Side-chain changes in a minibinder directed at a Lachnospiraceae virulence protein

The target was a virulence protein from Lachnospiraceae, of which the sequence used may represent a single domain. Its binding site combined the strands and loops near the N-terminus with an adjoining, largely hydrophobic helical surface. Every structure and effect described here was computed, and none rests on a binding measurement.

Target sequence: MEVRVQNGDVWLTKKAISQLFDVDRSVVTKHLSNIFKEGELDENSTCANFAQVADNGKTYKYKFYSLAAIIAVGYRIDSERAYKWLIEGDVSVKGESPH

Starting minibinder, 78 residues: SEIIRLKILIRIHERVIELLQGFIADYLEAVANGEEPEGMSLEEMIRLIAQLRRTIRSLRREVAELKRERRRAKAAAQ

The predicted pose of the binder on its target:
């Protein structure tokens, strides 16, 4: 899982975000595309490229996403999960909390 | 509803704290093995966790306040 903690922020790759929320990487890509297309976040301020040494020994720049992007993606993912919970069984409203 | 939205945000902040706690454990293990972790600052990770916990407390206060407002509105409608 690729991570950086610097400048008062946490930065994750798309792969790391998909692992954090236990979803396919394509789901993360979809939500990020929609977030930037809709103007919810500014891509220039929430993305950065950092150099990483790949398994073949070569250095590549990978795109990382800041905390704001991580939260925005997580919110869209968990909103879908919460909606599914409400449709299929409304147990959390009666004093039981989805942890 | 706004309460559900805030609870989702709280859970996301909790997941990020859990992630950072895992990185702190990895950092400490690396140091114990005589390594010098790159691209990570223990101090910054601790500060971020403290900030995230403060945000969670604020969100929880909002949830509690909205629950009180919901009860007052329900009582007033009767």
């Amino acid at each position: 899982m690729e991570v950086r903690v610097q400048n008062g922020d946490v930065w994750l790759t798309k792969k790391a975000i998909s692992q954090l929320f236990d979803v396919d990487r394509s789901v993360v890509t979809k939500h990020l595309s929609n977030i930037f297309k809709e103007g919810e976040l500014d891509e220039n301020s929430t993305c950065a490229n950092f150099a990483q040494v790949a398994d073949n020994g070569k250095t590549y720049k990978y795109k990382f996403y800041s905390l704001a992007a991580i939260i925005a993606v997580g919110y869209r993912i968990d909103s879908e999960r919460a909606y599914k919970w409400l449709i299929e069984g409304d147990v959390s409203v009666k004093g039981e909390s989805p942890h | 509803s706004e309460i559900i939205r805030l609870k989702i945000l709280i859970r996301i902040h909790e997941r990020v704290i859990e992630l950072l706690q895992g990185f702190i454990a990895d950092y400490l293990e690396a140091v114990a093995n005589g390594e010098e972790p790159e691209g990570m600052s223990l101090e910054e990770m601790i500060r971020l966790i403290a900030q995230l916990r403060r945000t969670i407390r604020s969100l929880r206060r909002e949830v509690a306040e909205l629950k009180r407002e919901r009860r007052r509105a329900k009582a007033a409608a009767q």

In the starting model, the binder's first helix lay across the site. Its Arg5, Ile8 and Leu9 gathered around target Tyr75, Ile12 sat among target Phe21, Ile71, Gly74 and Tyr75, and Arg15 formed a salt bridge with target Asp78. Further along, Leu19, Leu20 and Phe23 reached the target's N-terminal region. Gly39, in the binder's connecting loop, made a backbone hydrogen bond with target Val5, and Glu44, Met45 and Leu48 of the second helix covered the target's strands and turn between Val5 and Asp9. Each mutant was made from, and compared with, the best design up to that point, termed the incumbent.

The I17A mutation left predicted affinity essentially unchanged. Neither isoleucine nor alanine at this first-helix position made lasting contact with the target, so the lost bulk apparently contributed little to the interface. The starting design remained the incumbent.

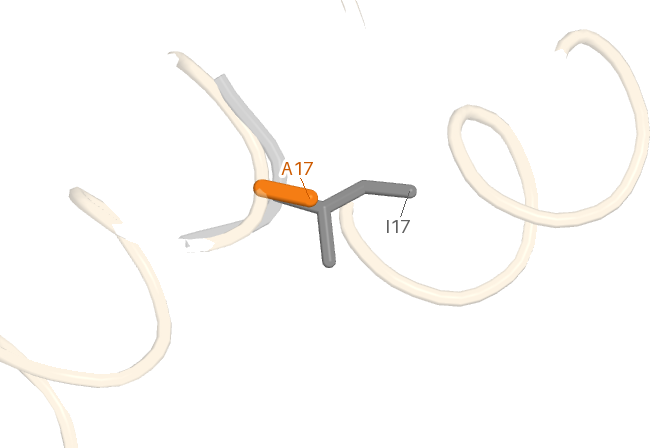
Binder mutation I17A, with the old side chain gray and the new one orange; target residues, blue in the close-ups, are too distant to appear here. Dashes in these pictures mark polar contacts in a single prediction; the text follows the consensus of the predictions, so the two can differ.

With F23L, predicted affinity increased. Phe23, in the first helix, had rested against target Met1 and Val3, whereas leucine kept only Val3, and binder Leu19 lost its contact with target Leu20. The gain therefore did not come from added contacts; a smaller aliphatic side chain may simply have fitted beside the strand more comfortably than a rigid ring. This mutant became the incumbent.

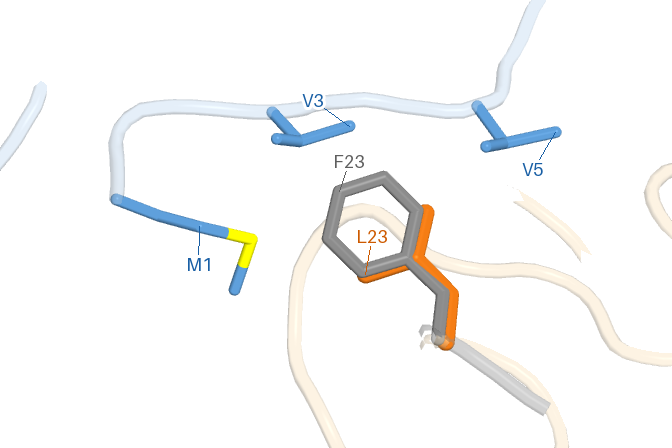
Binder mutation F23L beside target Met1, Val3 and Val5.

G39Q made no appreciable difference to predicted binding and was not retained. The loop residue gave up its backbone hydrogen bond with target Val5 and only grazed target Arg4. New contacts of binder Leu19 with target Val3 and binder Leu48 with target Gly8 may have offset the loss.

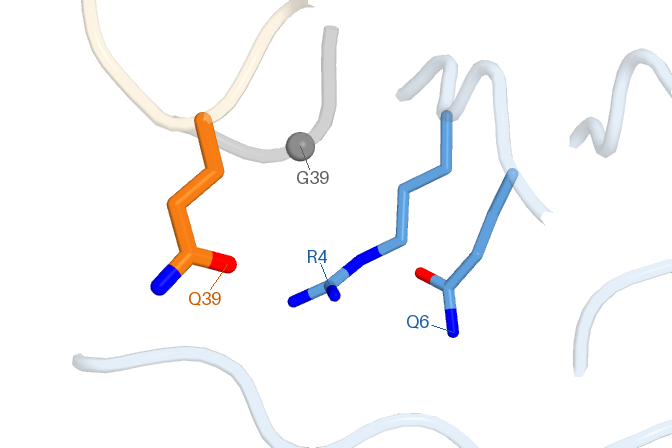
Binder mutation G39Q with target Arg4 and Gln6.

Predicted affinity was much the same after I4L, which was set aside. Near the start of the first helix, isoleucine had brushed target Glu96 and leucine brushed target Ala82 instead, an exchange of one marginal contact for another.

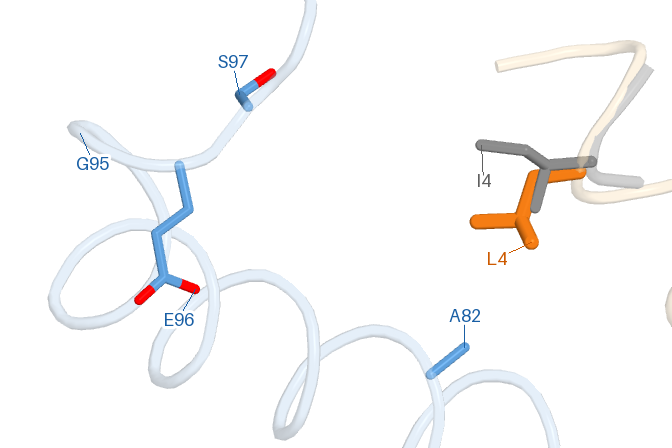
Binder mutation I4L with target Ala82, Gly95, Glu96 and Ser97.

R47Y, in the second helix, was neutral for predicted binding and was not kept. Arginine had only skimmed target Gly8, and tyrosine found no consistent partner, leaving its ring with no evident role at the interface.

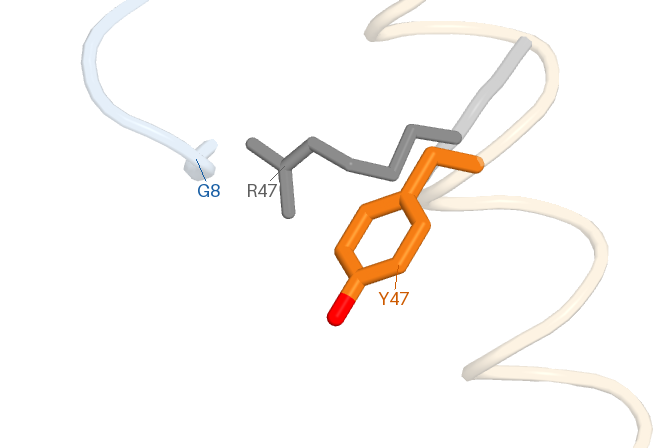
Binder mutation R47Y near target Gly8.

E44Q improved predicted binding. Glutamine preserved the contact of this second-helix position with target Gln6 and added hydrogen bonds to the backbone of target Asn7 and Gly8. An amide can donate as well as accept hydrogen bonds, whereas a carboxylate only accepts them, which plausibly made glutamine the better partner for this turn. The binder's loop also engaged more fully, with Met40 meeting target Val3 and Val5 and Ser41 forming a backbone hydrogen bond with target Val5. E44Q joined F23L in the incumbent.

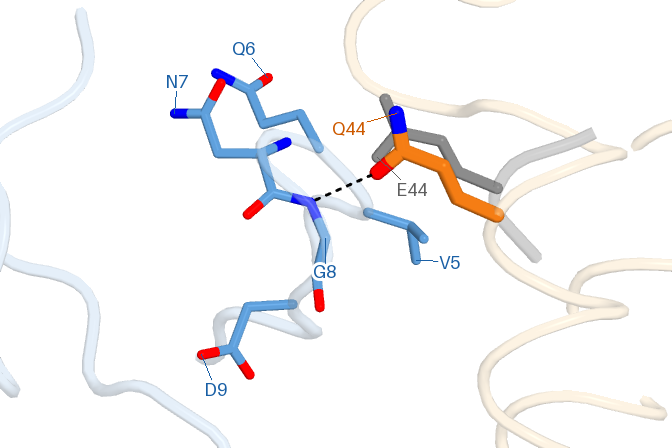
Binder mutation E44Q with target Val5, Gln6, Asn7, Gly8 and Asp9.

After E18A, predicted affinity held steady and the incumbent stood. This first-helix position had no persistent target contact with either side chain, consistent with its charge mattering little to the interface.

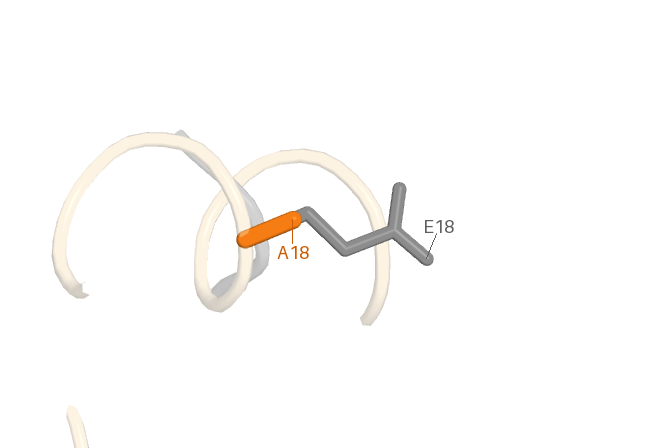
Binder mutation E18A, with no target residue near enough to be drawn.

H13F reduced predicted binding and was rejected. Both rings lay against target Ile71 from the first helix; elsewhere, binder Arg15 gained contact with target Leu20 while binder Leu48 lost target Val10. These shifts did not clearly explain the result, but a more hydrophobic ring was evidently no advantage, even beside an isoleucine.

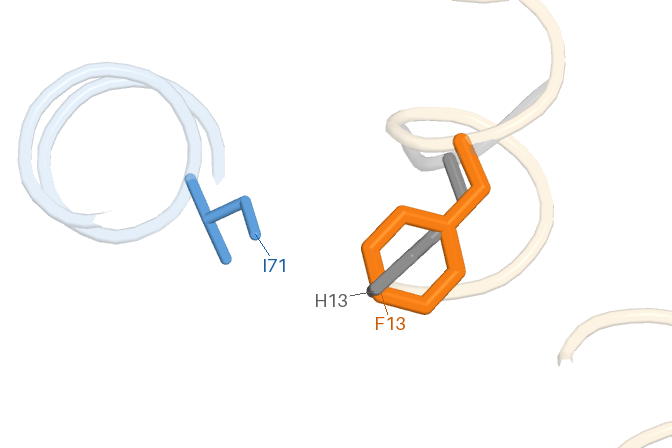
Binder mutation H13F beside target Ile71.

The triple mutant R5D/L9P/L23A showed a large decrease in predicted affinity and was discarded. Binder Asp5 hydrogen-bonded to target Tyr75, against which arginine had rested, and Pro9 still touched that ring. Ala23, however, no longer reached target Val3, and the loop contacts of binder Met40 and Ser41 disappeared. The shortened side chain, helix strain from proline and the charge reversal could each have contributed, and their effects could not be separated.

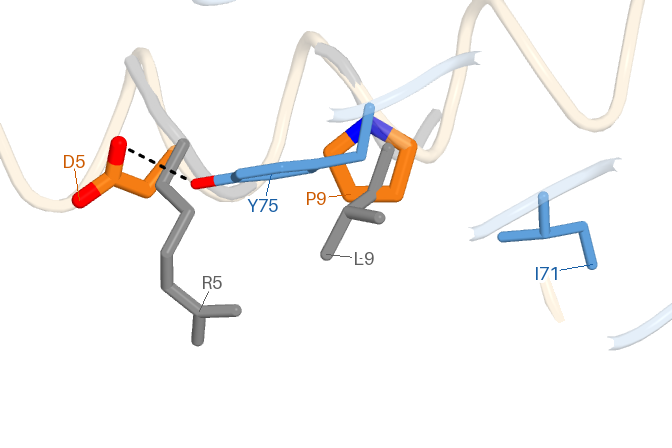
Binder mutations L9P and R5D with target Ile71 and Tyr75.

Predicted binding was greatly reduced by I12V/H13V/L19W, and the incumbent was kept. Binder Val12 exchanged target Tyr75 for Asp78 among its neighbours, and Val13 scarcely reached target Ile71. Where Leu19 had met target Met1 and Leu12, tryptophan spread across target Val3, Val10, Leu12 and Leu20. Meanwhile binder Val16, Leu20 and Met40 lost target Leu67, Val10 and Val3, respectively. The bulky indole may have gained its contacts at its neighbours' expense, although it was never tested alone.

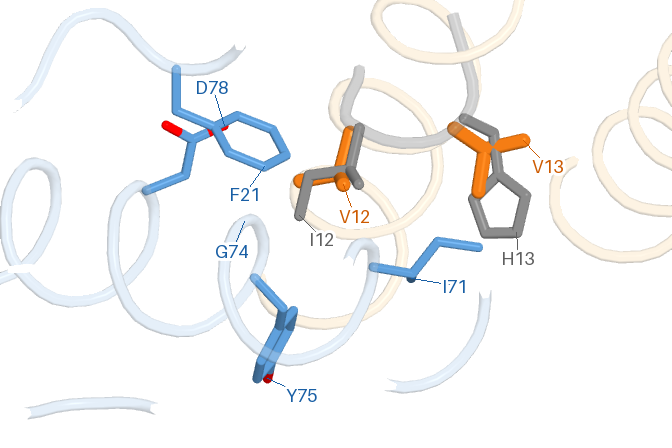
Binder mutations I12V and H13V with target Phe21, Ile71, Gly74, Tyr75 and Asp78.

For I12P/R15K/M40L, predicted affinity increased. Binder Pro12 stayed against target Phe21, Ile71 and Gly74 but released Tyr75. Lys15 kept target Phe21 and added target Leu20, shedding both arginine's salt bridge with target Asp78 and its proximity to the like-charged target Arg81. In the loop, Leu40 retained target Val5 but not Val3, and binder Leu20 and Leu48 both lost target Val10.

Relief of charge repulsion, or a compact proline fitting closely over target Gly74, might have outweighed these losses, but no single mutation could be credited. Proline usually destabilises a helix, yet it was at least tolerated in this combination. All three mutations were carried into the incumbent.

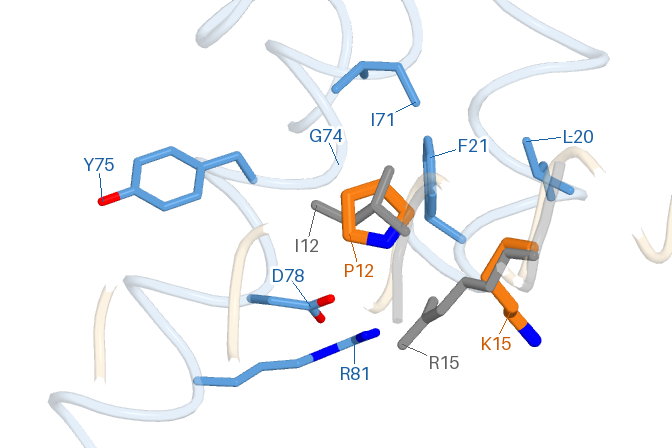
Binder mutations I12P and R15K with target Leu20, Phe21, Ile71, Gly74, Tyr75, Asp78 and Arg81.

H13M/M45W/Q51M sharply decreased predicted affinity and was dropped. The mutated positions kept their target partners, namely Ile71, Val5 and, marginally, Leu67. However, binder Gly39 lost its backbone bond with target Val5, and Gln44 lost its contact with target Gln6 and its bond to Asn7. One possible reading is that tryptophan crowded the strand and disturbed the hydrogen bonding around it. Binder Arg11 also came near the like charge of target Arg81, and new contacts by binder Leu19 and Leu20 did not compensate.

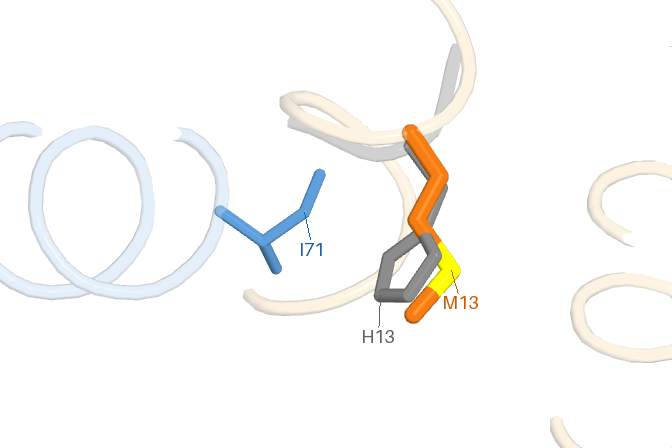
Binder mutation H13M beside target Ile71.

The conservative loop mutation E38D left predicted binding about where it was and was not adopted. The shorter side chain kept its charge and traded a glancing contact with target Met1 for an equally faint one with target Arg4.

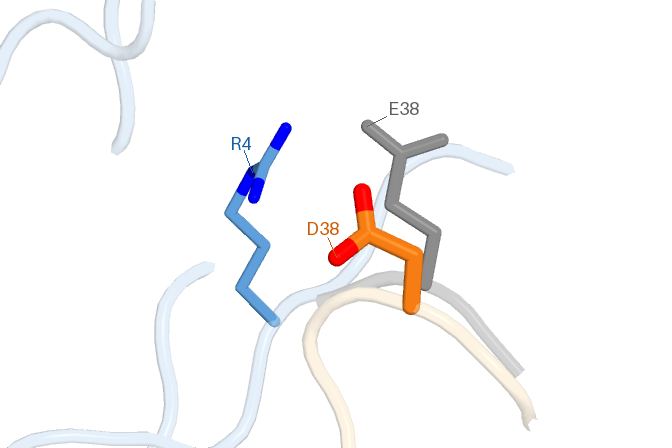
Binder mutation E38D near target Arg4.

R5L/I8Y/P12H caused a large reduction in predicted binding and was rejected. In the incumbent, Arg5 lay against target Tyr75, Ile8 against target Tyr75, Asp78 and Ser79, and Pro12 against target Phe21, Ile71 and Gly74. The mutant could not be placed reliably on the target, so its contacts were unknown. Rings at binder positions 8 and 12 may have been too large for this closely fitted surface.

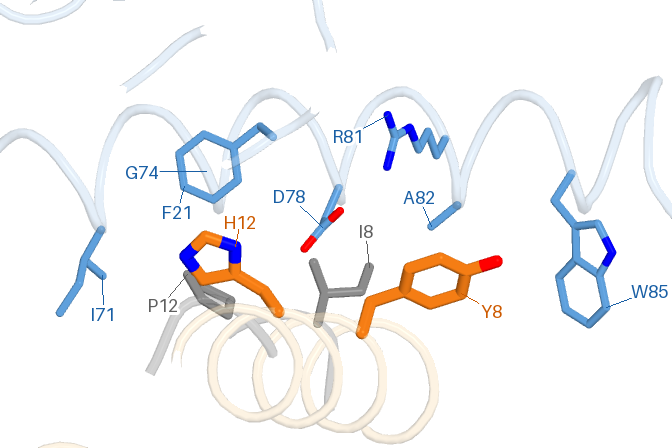
Binder mutations I8Y and P12H with target Phe21, Ile71, Gly74, Asp78, Arg81, Ala82 and Trp85.

With L19A/E38I/G39S, predicted affinity decreased steeply, and the incumbent stood. Binder Leu19 had contacted target Leu12, whereas alanine only brushed target Met1 and Leu20. Neither Ile38 nor Ser39 held a target contact, so the backbone bond from position 39 to target Val5 was gone, and binder Gln44 lost its hold on target Gln6, Asn7 and Gly8. Since G39Q had lost the same backbone bond without penalty in an earlier background, the wider losses seemed the likelier cause.

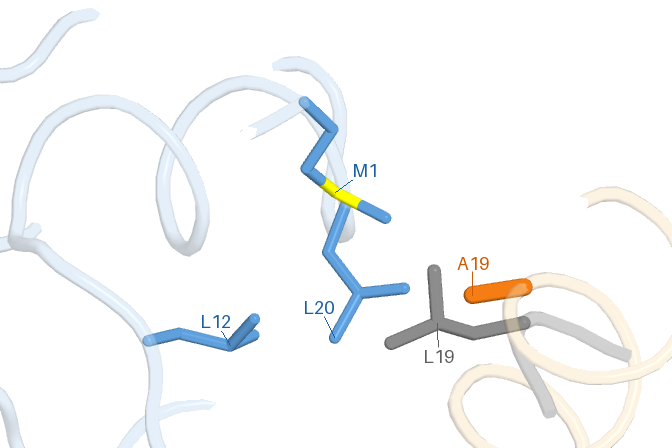
Binder mutation L19A with target Met1, Leu12 and Leu20.

L52V had no clear effect on predicted affinity and was not carried forward. The shorter second-helix side chain nearly withdrew from target Leu67, while binder Leu48 regained target Val10, perhaps balancing the change.

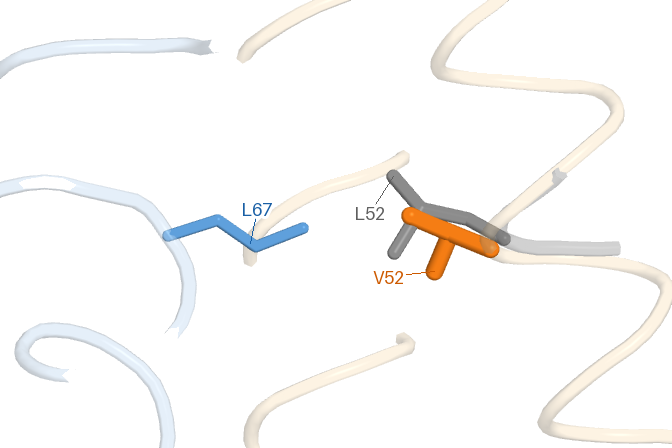
Binder mutation L52V near target Leu67.

Predicted binding was reduced by L23G, so leucine stayed. Glycine abolished the contact with target Val3, and new contacts of binder Leu20 with target Val10 and binder Leu48 with target Gly8 did not make up for it. Both the lost hydrophobic cover and glycine's low helix propensity were plausible causes.

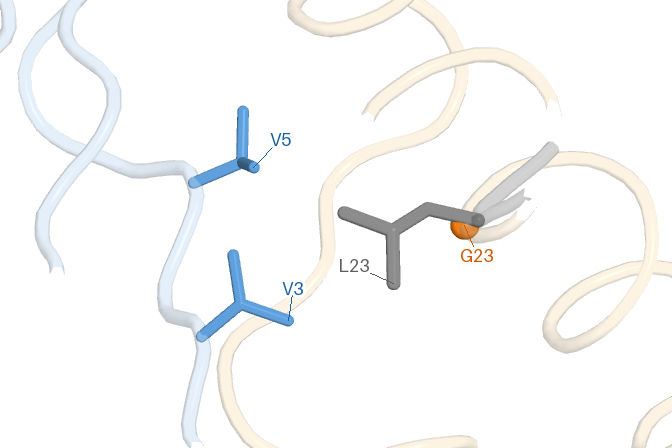
Binder mutation L23G with target Val3 and Val5.

V16S/L40Y/Q44Y greatly decreased predicted affinity and was discarded. Binder Val16 had contacted target Leu67, Leu40 had contacted target Val5, and Gln44 had bonded to the target backbone at Asn7 and Gly8. No trustworthy arrangement of the mutant complex emerged. Losing a hydrophobic contact and the amide while adding large rings beside the strand could have disrupted both parts of the site.

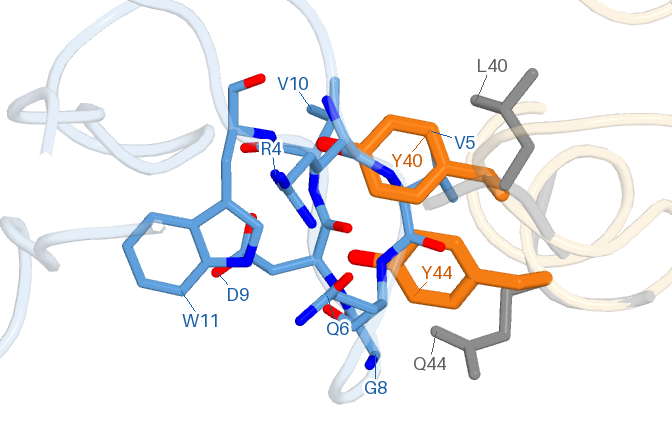
Binder mutations Q44Y and L40Y, laid onto the incumbent's pose, with target Arg4, Val5, Gln6, Gly8, Asp9, Val10 and Trp11.

L23H strongly reduced predicted binding and was not retained. Histidine still touched target Val3, as binder Leu19 now did too, but Gln44 lost its bond to target Asn7. A polar ring was probably a poor match for this hydrophobic spot, costing more than removal of the side chain had.

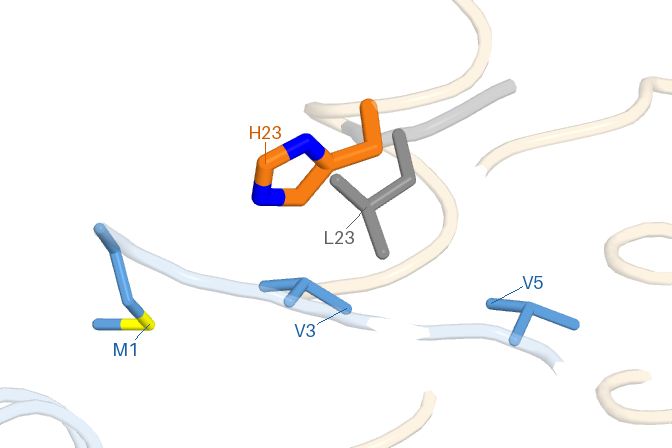
Binder mutation L23H with target Met1, Val3 and Val5.

The best design overall was I12P/R15K/F23L/M40L/E44Q. Its predicted binding was greatly improved over the starting design, and its interface was modelled with confidence.

Final sequence: SEIIRLKILIRPHEKVIELLQGLIADYLEAVANGEEPEGLSLEQMIRLIAQLRRTIRSLRREVAELKRERRRAKAAAQ

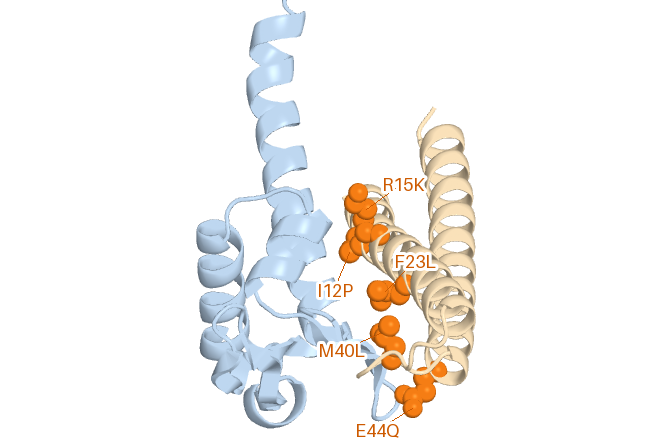
The final complex, with the target pale blue, the binder pale orange and the side chains that differ from the start shown as orange spheres.

Taken together, the predictions favoured a binder that engaged both parts of the site. The clearest evidence, from single mutations, concerned the target's N-terminal strands and turn. Binder position 23 did best with a medium-sized aliphatic side chain against target Val3, leucine outperforming phenylalanine, glycine and histidine. Position 44 favoured a neutral amide able to bond to the backbone of target Asn7 and Gly8. Around these, the best design held target Val5 through the backbones of Gly39 and Ser41 and the side chains of Leu40 and Met45, and covered target Leu12 with Leu19.

On the helical surface, the favoured arrangement placed binder Arg5, Ile8 and Leu9 around target Tyr75, a compact Pro12 over target Gly74, histidine rather than phenylalanine at position 13 beside target Ile71, and Val16 against target Leu67. Binder Lys15 lay along target Leu20 and Phe21, while Arg11 supplied a salt bridge to target Asp78. Single changes at binder positions 4, 17, 18, 38, 39, 47 and 52 made little difference. The predictions argued against stripping the side chain from position 23 or placing a polar ring there. More tentatively, because these changes came only in combinations, they also disfavoured bulky rings at binder positions 8, 12, 19, 40, 44 and 45, and trimming the hydrophobic side chains at positions 16 and 19.